# Shaping a nanobody against a bacterial DUF433 protein

The target is a bacterial DUF433 domain-containing protein: MNAHLITVDPEIHSGTPVFFGTRVPIRTLFDHLEAGDALEVFLDDFPSVSRDLAVAVLEEARTGLVADAHPA

The starting binder is a 120-residue nanobody (VHH): QVQLVESGGGMVQPGGSLRLSCAASGFTLSKYMMSWVRRAPGKGPEWVSDIDRKGTYTWYADSVKGRFTISRDNAKNTLYLQMNSLKPEDTALYYCARESLENPGLFDHWGQGTQVTVSS

Structure prediction before any mutation:
Amino acid sequence: MNAHLITVDPEIHSGTPVFFGTRVPIRTLFDHLEAGDALEVFLDDFPSVSRDLAVAVLEEARTGLVADAHPA
Amino acid sequence: QVQLVESGGGMVQPGGSLRLSCAASGFTLSKYMMSWVRRAPGKGPEWVSDIDRKGTYTWYADSVKGRFTISRDNAKNTLYLQMNSLKPEDTALYYCARESLENPGLFDHWGQGTQVTVSS
Repeated sequence: MNAHLITVDPEIHSGTPVFFGTRVPIRTLFDHLEAGDALEVFLDDFPSVSRDLAVAVLEEARTGLVADAHPA
Repeated sequence: QVQLVESGGGMVQPGGSLRLSCAASGFTLSKYMMSWVRRAPGKGPEWVSDIDRKGTYTWYADSVKGRFTISRDNAKNTLYLQMNSLKPEDTALYYCARESLENPGLFDHWGQGTQVTVSS
């Protein structure tokens, strides 16, 4: 887990994981993408999240998923 | 001049309801994530609720979830907090707050607050 990408603070959304330095839950990015919104739509809706931060979170999710896969 | 003016507070009995309003002027409300924060006697600020710019996403402190509803009317430059099933522990001065675009995660403006008193 990459702590510099995520903040967990009991006083921010009751400890819901948010993008580092923001009040935007990590889940919200995925909700947008799952609804068919392009990344640009999410970034426009939540300007406190930089593109680099959003991409870094996506890359961490990809890396984590791949690391959990069993070698063939 | 950026101004936020809260209203709608008052005295109610436990189980009662109040609707708070926050009138914004000097800026375009729809550009900002907005919050309600409260300060009970002898305590520091307590976050209550957030709402995104468009009103698509809302978030609540566990202590108010299911009882309070944040909403916004961007055409009227107004933020609302509907408070139902009020309890004595909801007694506080309620502020609306604007998230800073330059320092995300921090608030850069809030009003004088509106008092909510819940007593039996």

Residues are numbered sequentially along each chain, without an antibody scheme. The site on the target combines loop residues, including His13, Arg23 and Phe46, with helical ones, including His32, Asp44 and Asp45.

The nanobody starts with most of its contacts in CDR2, the second of its three binding loops, through Asp50, Asp52, Lys54, Tyr57 and Trp59. Met33 in CDR1, Pro104 and Phe107 in CDR3, and Trp47 in the framework complete its interface.

All structures here are predicted, and each outcome is computed from the modelled interface rather than measured.

## 1. Positions 33 and 103

The first design changes methionine 33 to tryptophan and asparagine 103 to proline. Met33 rests against target Arg23, while Asn103 has no steady partner.

The predicted loss is large, and the starting nanobody remains the current lead. The variant cannot be placed reliably on the target. Tryptophan may crowd the interface, or proline may distort CDR3.

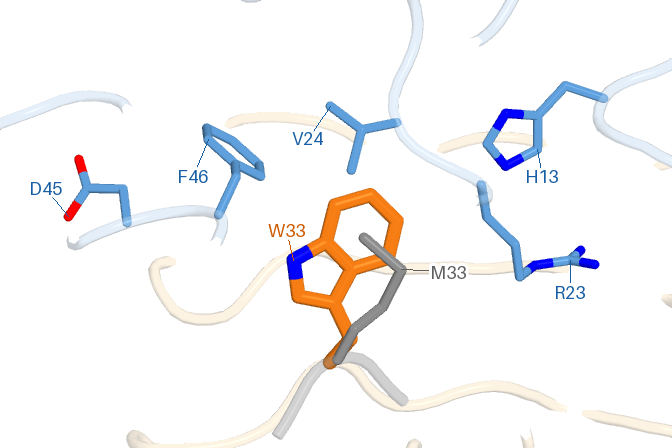
Methionine 33 to tryptophan near target His13, Arg23 and Phe46, with the old side chain gray, the new one orange and target residues blue. The close-ups each come from a single predicted structure, whose polar contacts are dashed; the text goes by what most predictions agree on, which may be fewer bonds.

## 2. Positions 100 and 107

Serine 100 to asparagine accompanies phenylalanine 107 to tyrosine. Ser100 makes no lasting contact, and Phe107 lies against target Arg23.

The prediction is essentially unchanged, so neither substitution is kept. Tyr107 preserves the packing and adds a hydrogen bond to Arg23, Asn100 stays unengaged, and binder Arg53 settles against target Pro47. Extra contacts do not necessarily improve a design.

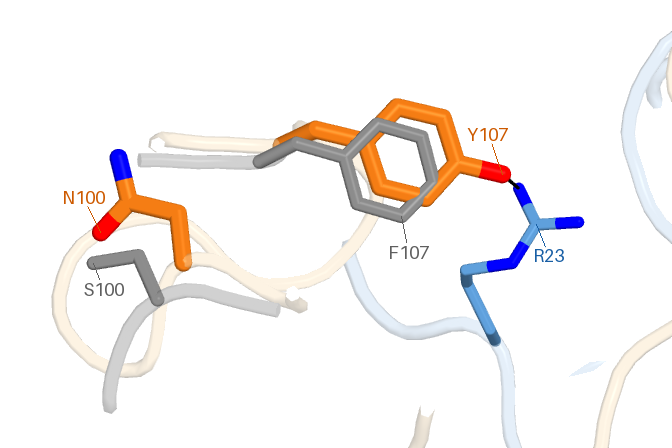
Phenylalanine 107 to tyrosine and serine 100 to asparagine, with target Arg23.

## 3. Position 53

In CDR2, arginine 53 to asparagine replaces a side chain that only grazes target Asp44, Asp45 and Pro47.

A predicted loss follows, leaving the current lead in place. The variant's binding orientation is uncertain. Even with little direct contact, arginine's positive charge probably helps attract the two aspartates.

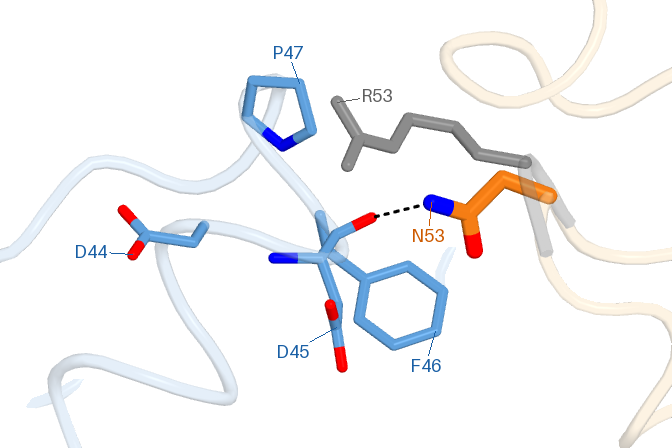
Arginine 53 to asparagine beside target Asp44, Asp45, Phe46 and Pro47.

## 4. Positions 50 and 99

This design combines aspartate 50 to lysine with glutamate 99 to aspartate. Asp50 touches and hydrogen-bonds to target His13 and forms a salt bridge with target Arg23, which Glu99 in CDR3 just brushes.

The pair is dropped after a large predicted loss. No dependable complex emerges. Lysine would put positive charge beside Arg23, a plausible cause, although shortening residue 99 may contribute.

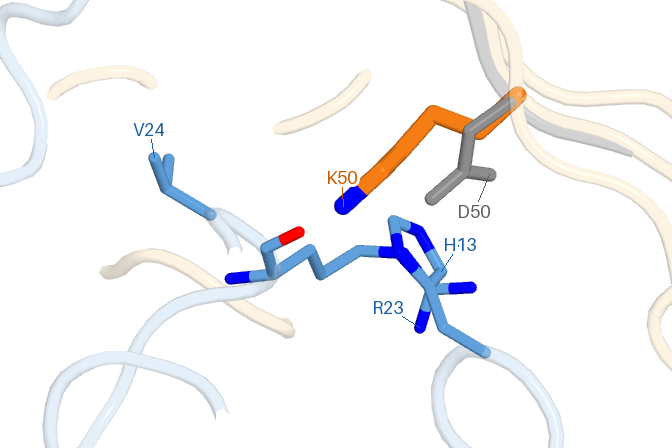
Aspartate 50 to lysine, overlaid on the earlier design's pose, with target His13, Arg23 and Val24.

## 5. Positions 52 and 59

Next come aspartate 52 to threonine and tryptophan 59 to tyrosine. Asp52 sits against target Phe46, and Trp59 covers target His13 and Pro25.

Together they bring a large predicted loss and are discarded. The model gives no trustworthy contacts. Tyrosine's smaller ring may cover too little surface, or branched threonine may fit poorly.

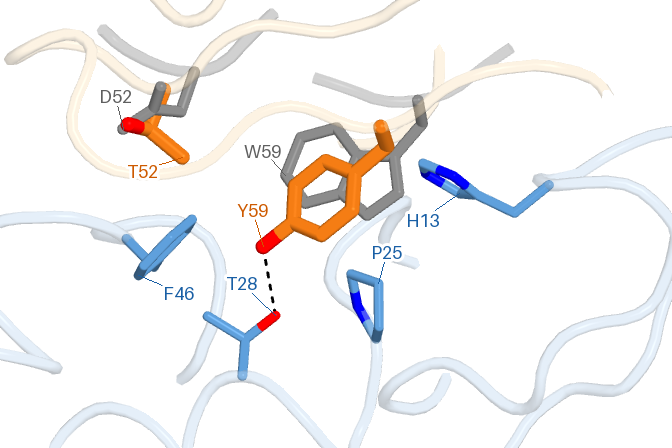
Tryptophan 59 to tyrosine and aspartate 52 to threonine, with target His13, Pro25, Thr28 and Phe46.

## 6. Positions 59 and 104

Tryptophan 59 to tyrosine now joins proline 104 to tyrosine. Trp59 lies over target His13 and Pro25, while Pro104 meets target Ser48.

The result is a predicted loss, and the current lead stands. Placement is again uncertain. Both designs containing Tyr59 lose ground, which suggests a preference for tryptophan, though neither isolates it.

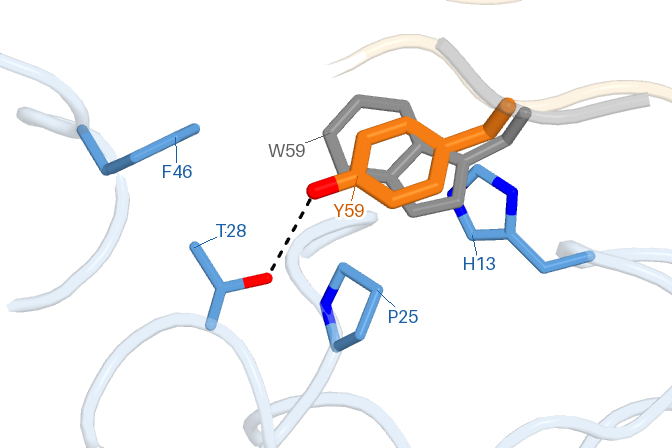
Tryptophan 59 to tyrosine among target His13, Pro25, Thr28 and Phe46.

## 7. Positions 33 and 105

The substitutions are methionine 33 to glutamine and glycine 105 to serine. Met33 leans on target Arg23, and Gly105 in CDR3 skims target Gly21 and Arg23.

A predicted gain makes this design the current lead. Gln33 hydrogen-bonds to the backbone of Arg23. Ser105 nestles against target Gly21 and Thr22, making a backbone-to-backbone hydrogen bond with Gly21, and binder Arg53 now rests on target Pro47. Pairing with the target loop's polar backbone probably helps, but the credit cannot be divided.

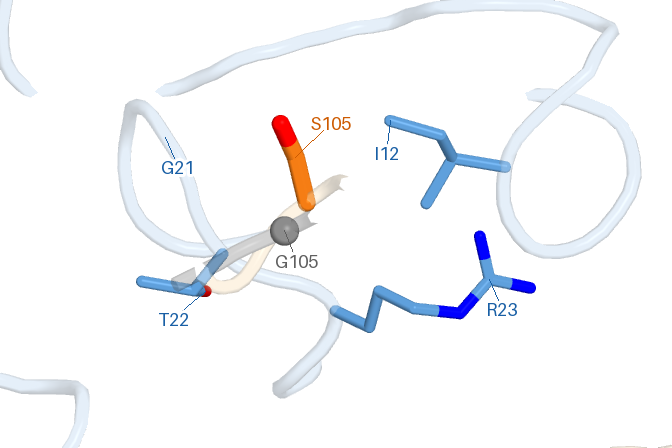
Glycine 105 to serine beside target Ile12, Gly21, Thr22 and Arg23.

## 8. Positions 52 and 105

Aspartate 52 to valine is paired with serine 105 to glutamine. Asp52 contacts target Phe46, and Ser105 fits against target Gly21 and Thr22.

The prediction shows a large loss, so both are rejected. Without a reliable complex, the cause stays open: glutamine may be too long for the close backbone approach, or valine, branched like threonine, may sit awkwardly.

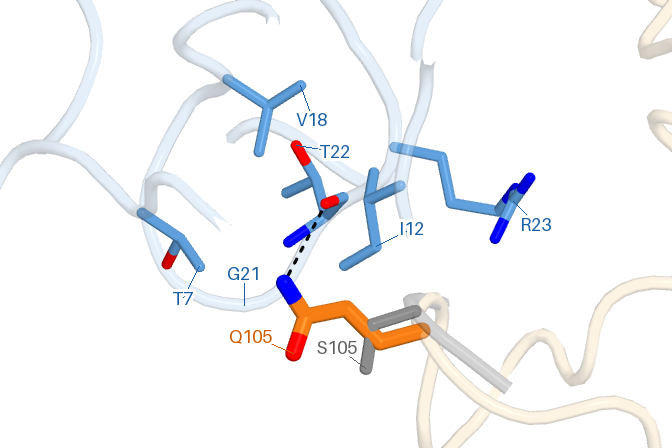
Serine 105 to glutamine near target Ile12, Gly21, Thr22 and Arg23.

## 9. Position 57

Tyrosine 57 to serine replaces a side chain that lies against target Thr28, His32 and Phe46 and hydrogen-bonds to His32.

This gives a predicted loss and is not kept. Ser57 retains only a glancing contact with Phe46, and its hydroxyl apparently cannot reach His32.

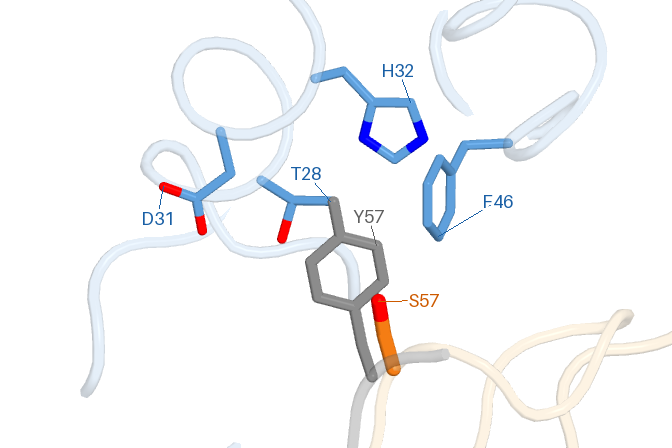
Tyrosine 57 to serine, with target Thr28, Asp31, His32 and Phe46.

## 10. Position 57 again

Tyrosine 57 to leucine offers a nonpolar side chain to the same target partners, Thr28, His32 and Phe46.

With another predicted loss, the current lead is unchanged. Leu57 packs against Phe46 alone. Hydrophobic contact there seems insufficient when His32 goes unengaged.

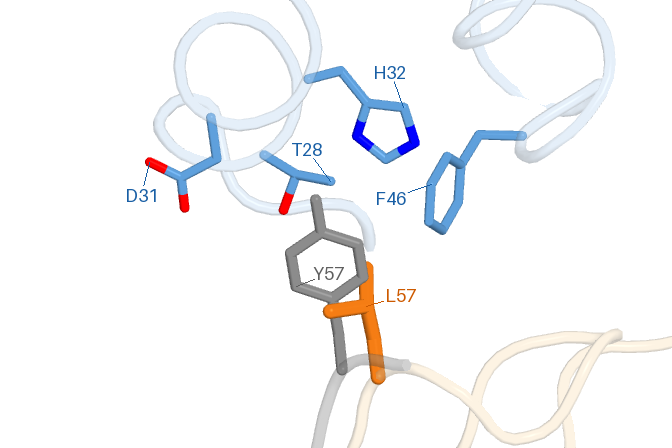
Tyrosine 57 to leucine, with target Thr28, Asp31, His32 and Phe46.

## 11. Position 104

Proline 104 to tyrosine is now made alone, where CDR3 touches target Ser48.

The prediction holds level, and proline stays. Tyr104 keeps the Ser48 contact, while binder Ser105 stops packing against target Gly21. This tolerance points to Tyr59 as the likelier problem in design 6, although that design had a different parent.

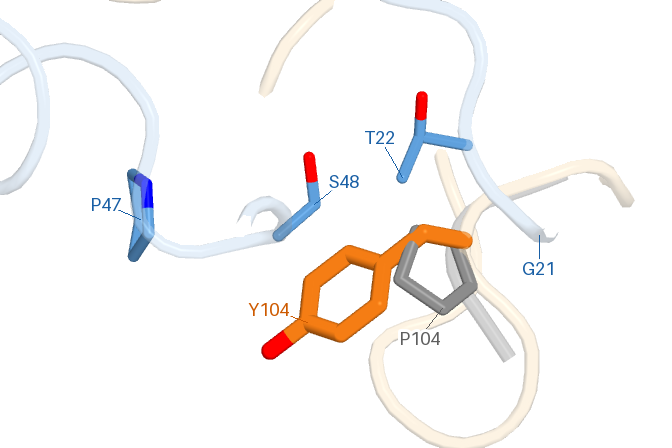
Proline 104 to tyrosine near target Gly21, Thr22, Pro47 and Ser48.

## 12. Positions 56 and 57

Two CDR2 neighbors change, threonine 56 to arginine and tyrosine 57 to aspartate. Thr56 has no regular partner, whereas Tyr57 engages target Thr28, His32 and Phe46.

The pair yields a predicted gain and becomes part of the current lead. Arg56 forms a salt bridge with target Asp37. Asp57 touches His32 and Phe46 and keeps the His32 hydrogen bond that serine and leucine lack. Binder Arg53 adds a salt bridge to target Asp44 and packs against target Asp45.

The new charge pairs may outweigh a drawback: binder Asp52 and Asp57 both lie near the similarly charged Asp45. Neither substitution is tested alone.

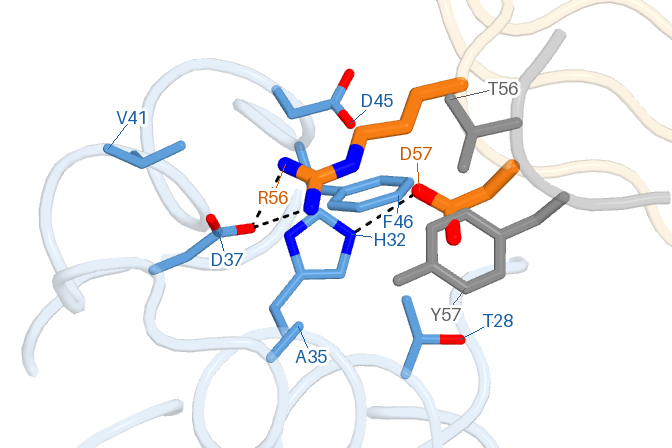
Tyrosine 57 to aspartate and threonine 56 to arginine, with target His32, Asp37, Asp45 and Phe46.

## 13. Position 53 again

Arginine 53 to glutamate reverses a charge. Arg53 forms a salt bridge with target Asp44, hydrogen-bonds to its backbone, and rests on target Asp45 and Pro47.

A large predicted loss keeps arginine in place. The variant finds no convincing orientation, probably because the acidic patch repels glutamate. That fits the smaller loss with neutral asparagine in design 3.

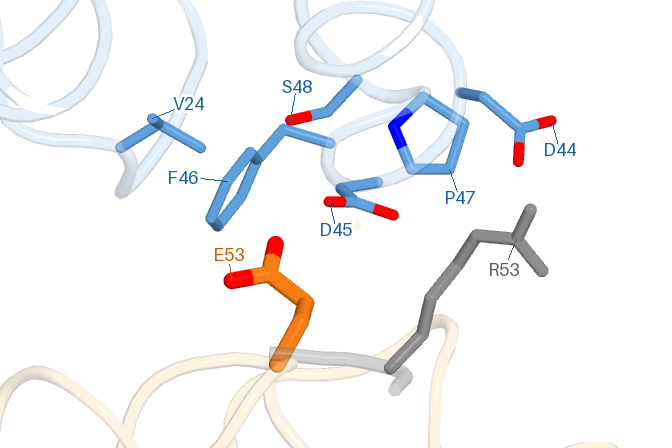
Arginine 53 to glutamate facing target Asp44, Asp45 and Pro47.

## 14. Positions 50 and 53

Aspartate 50 to histidine comes with arginine 53 to glycine. Asp50 links target His13 and Arg23, and Arg53 engages target Asp44, Asp45 and Pro47.

This design suffers a large predicted loss and is set aside. Its contacts cannot be read with confidence, but each substitution removes a salt-bridging side chain, so either could be responsible.

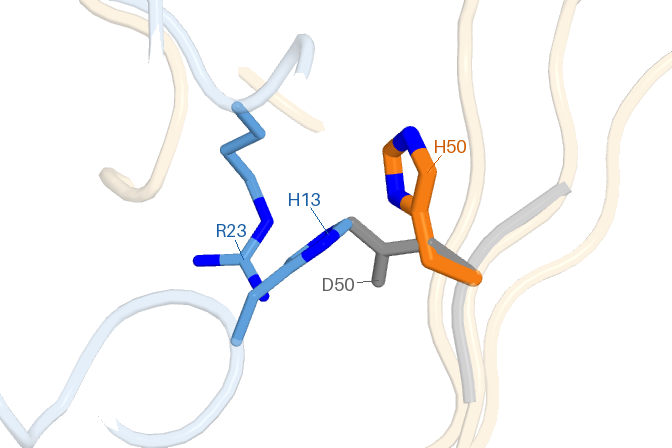
Aspartate 50 to histidine, overlaid on the earlier design's pose, with target His13 and Arg23.

## 15. Positions 56 and 104

Here the substitutions are arginine 56 to lysine and proline 104 to glutamine. Arg56 pairs with target Asp37, and Pro104 touches target Ser48.

The loss predicted is large, and neither is retained. No reliable contacts are available to explain it. Lysine keeps the charge and position 104 tolerates tyrosine, so arginine's reach or something specific to glutamine may matter.

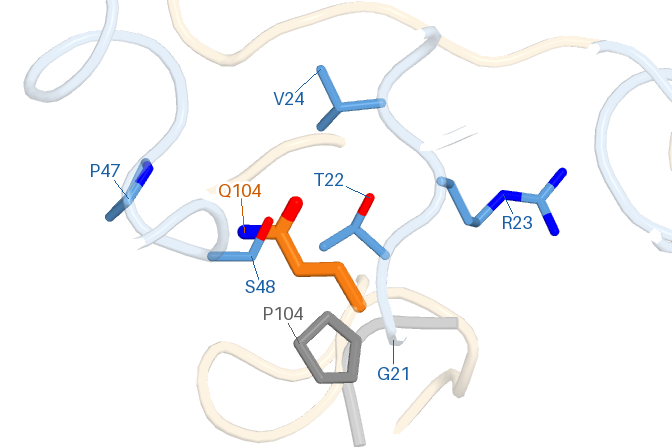
Proline 104 to glutamine near target Gly21, Thr22, Pro47 and Ser48.

## 16. Positions 50 and 54

Aspartate 50 to isoleucine is combined with lysine 54 to glutamine. Asp50 holds target His13 and Arg23, while Lys54 forms a salt bridge with target Asp44 and touches target Asp45.

The current lead stays, as the pair produces a large predicted loss. The complex is poorly defined, plausibly because two charge pairs disappear. Every design replacing Asp50 fares badly, though always with a second substitution.

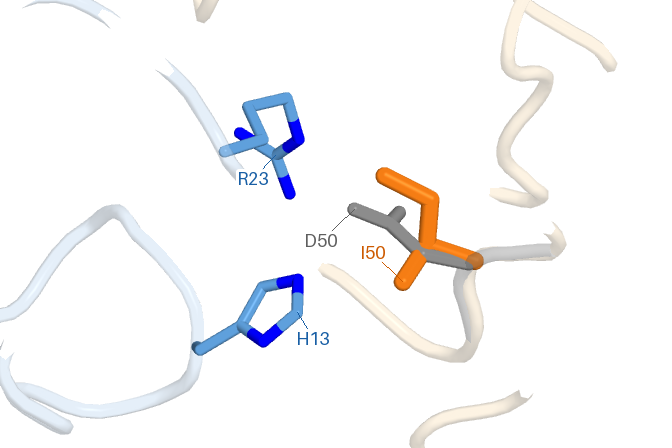
Aspartate 50 to isoleucine, overlaid on the earlier design's pose, with target His13 and Arg23.

## 17. Position 52

Aspartate 52 to alanine shortens a side chain that touches target Phe46 and lies near target Asp45.

The outcome is a predicted gain, and this design becomes the current lead. Ala52 still meets Phe46, although binder Lys54 no longer packs against Asp45. Relief of charge repulsion is the likely benefit. Threonine and valine also remove the charge, so their losses may reflect their bulk or their accompanying substitutions.

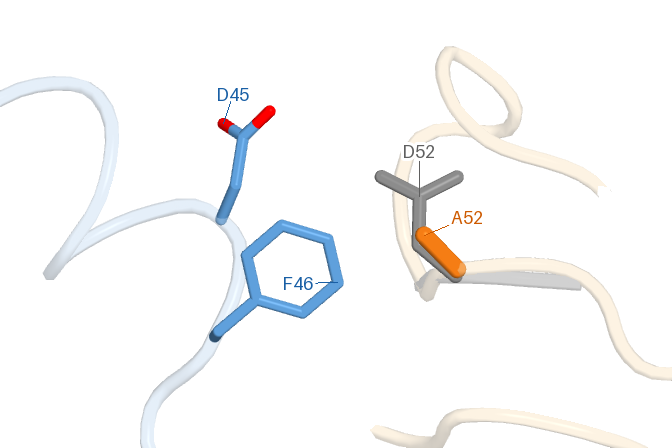
Aspartate 52 to alanine beside target Asp45 and Phe46.

## 18. Positions 104 and 105

Proline 104 to asparagine accompanies serine 105 to aspartate. Pro104 meets target Ser48, and Ser105 lies along target Gly21 and Thr22.

A predicted loss means neither is carried forward. The same contacts persist, including the backbone hydrogen bond to Gly21, so they do not explain the result. Added loop flexibility or a partly buried charge could be the cost.

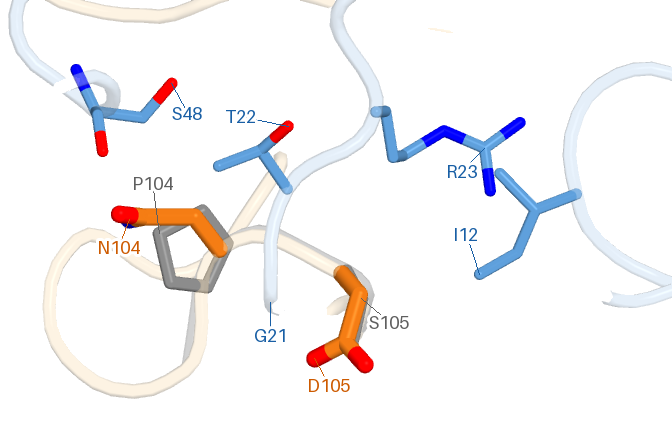
Serine 105 to aspartate and proline 104 to asparagine, with target Gly21, Thr22 and Ser48.

## The resulting nanobody

The best design overall is design 17: QVQLVESGGGMVQPGGSLRLSCAASGFTLSKYQMSWVRRAPGKGPEWVSDIARKGRDTWYADSVKGRFTISRDNAKNTLYLQMNSLKPEDTALYYCARESLENPSLFDHWGQGTQVTVSS

It carries Gln33 and Ser105 from design 7, Arg56 and Asp57 from design 12, and Ala52. Its predicted gain over the start is large, and its interface is modelled with confidence. In this model, binder Arg56 pairs with target Asp45 instead of Asp37.

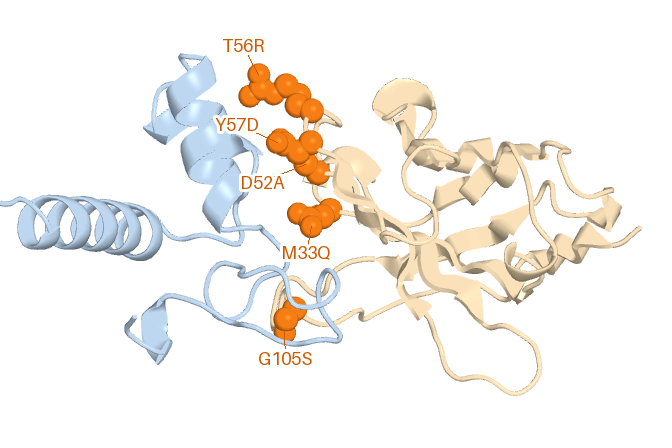
The final complex, with the target pale blue, the binder pale orange and side chains that differ from the start as orange spheres.

## What this target wants

The predictions favor charge matched locally, mostly through CDR2. Binder Arg53, Lys54 and Arg56 supply positive charge to target Asp44 and Asp45, with the clearest evidence for Arg53. Binder Asp50 supplies a carboxylate to target His13 and Arg23.

Around these pairs, the models favor small, neutral Ala52 against target Phe46, a residue at 57 that can hydrogen-bond to target His32, and the broad ring of Trp59 across target His13, Pro25, Thr28 and Phe46. Polar Gln33 and compact Ser105 together suit the backbone of the target's Gly21 to Arg23 loop. Binder Trp47, Pro104 and Phe107 add packing, and the last two tolerate tyrosine.

The predictions argue against removing or reversing the charges at binder positions 50 and 53, leaving an acid at 52, shrinking Trp59, or placing serine or leucine at 57. Paired substitutions also suggest caution with branched side chains at 52 and longer or charged ones at 105.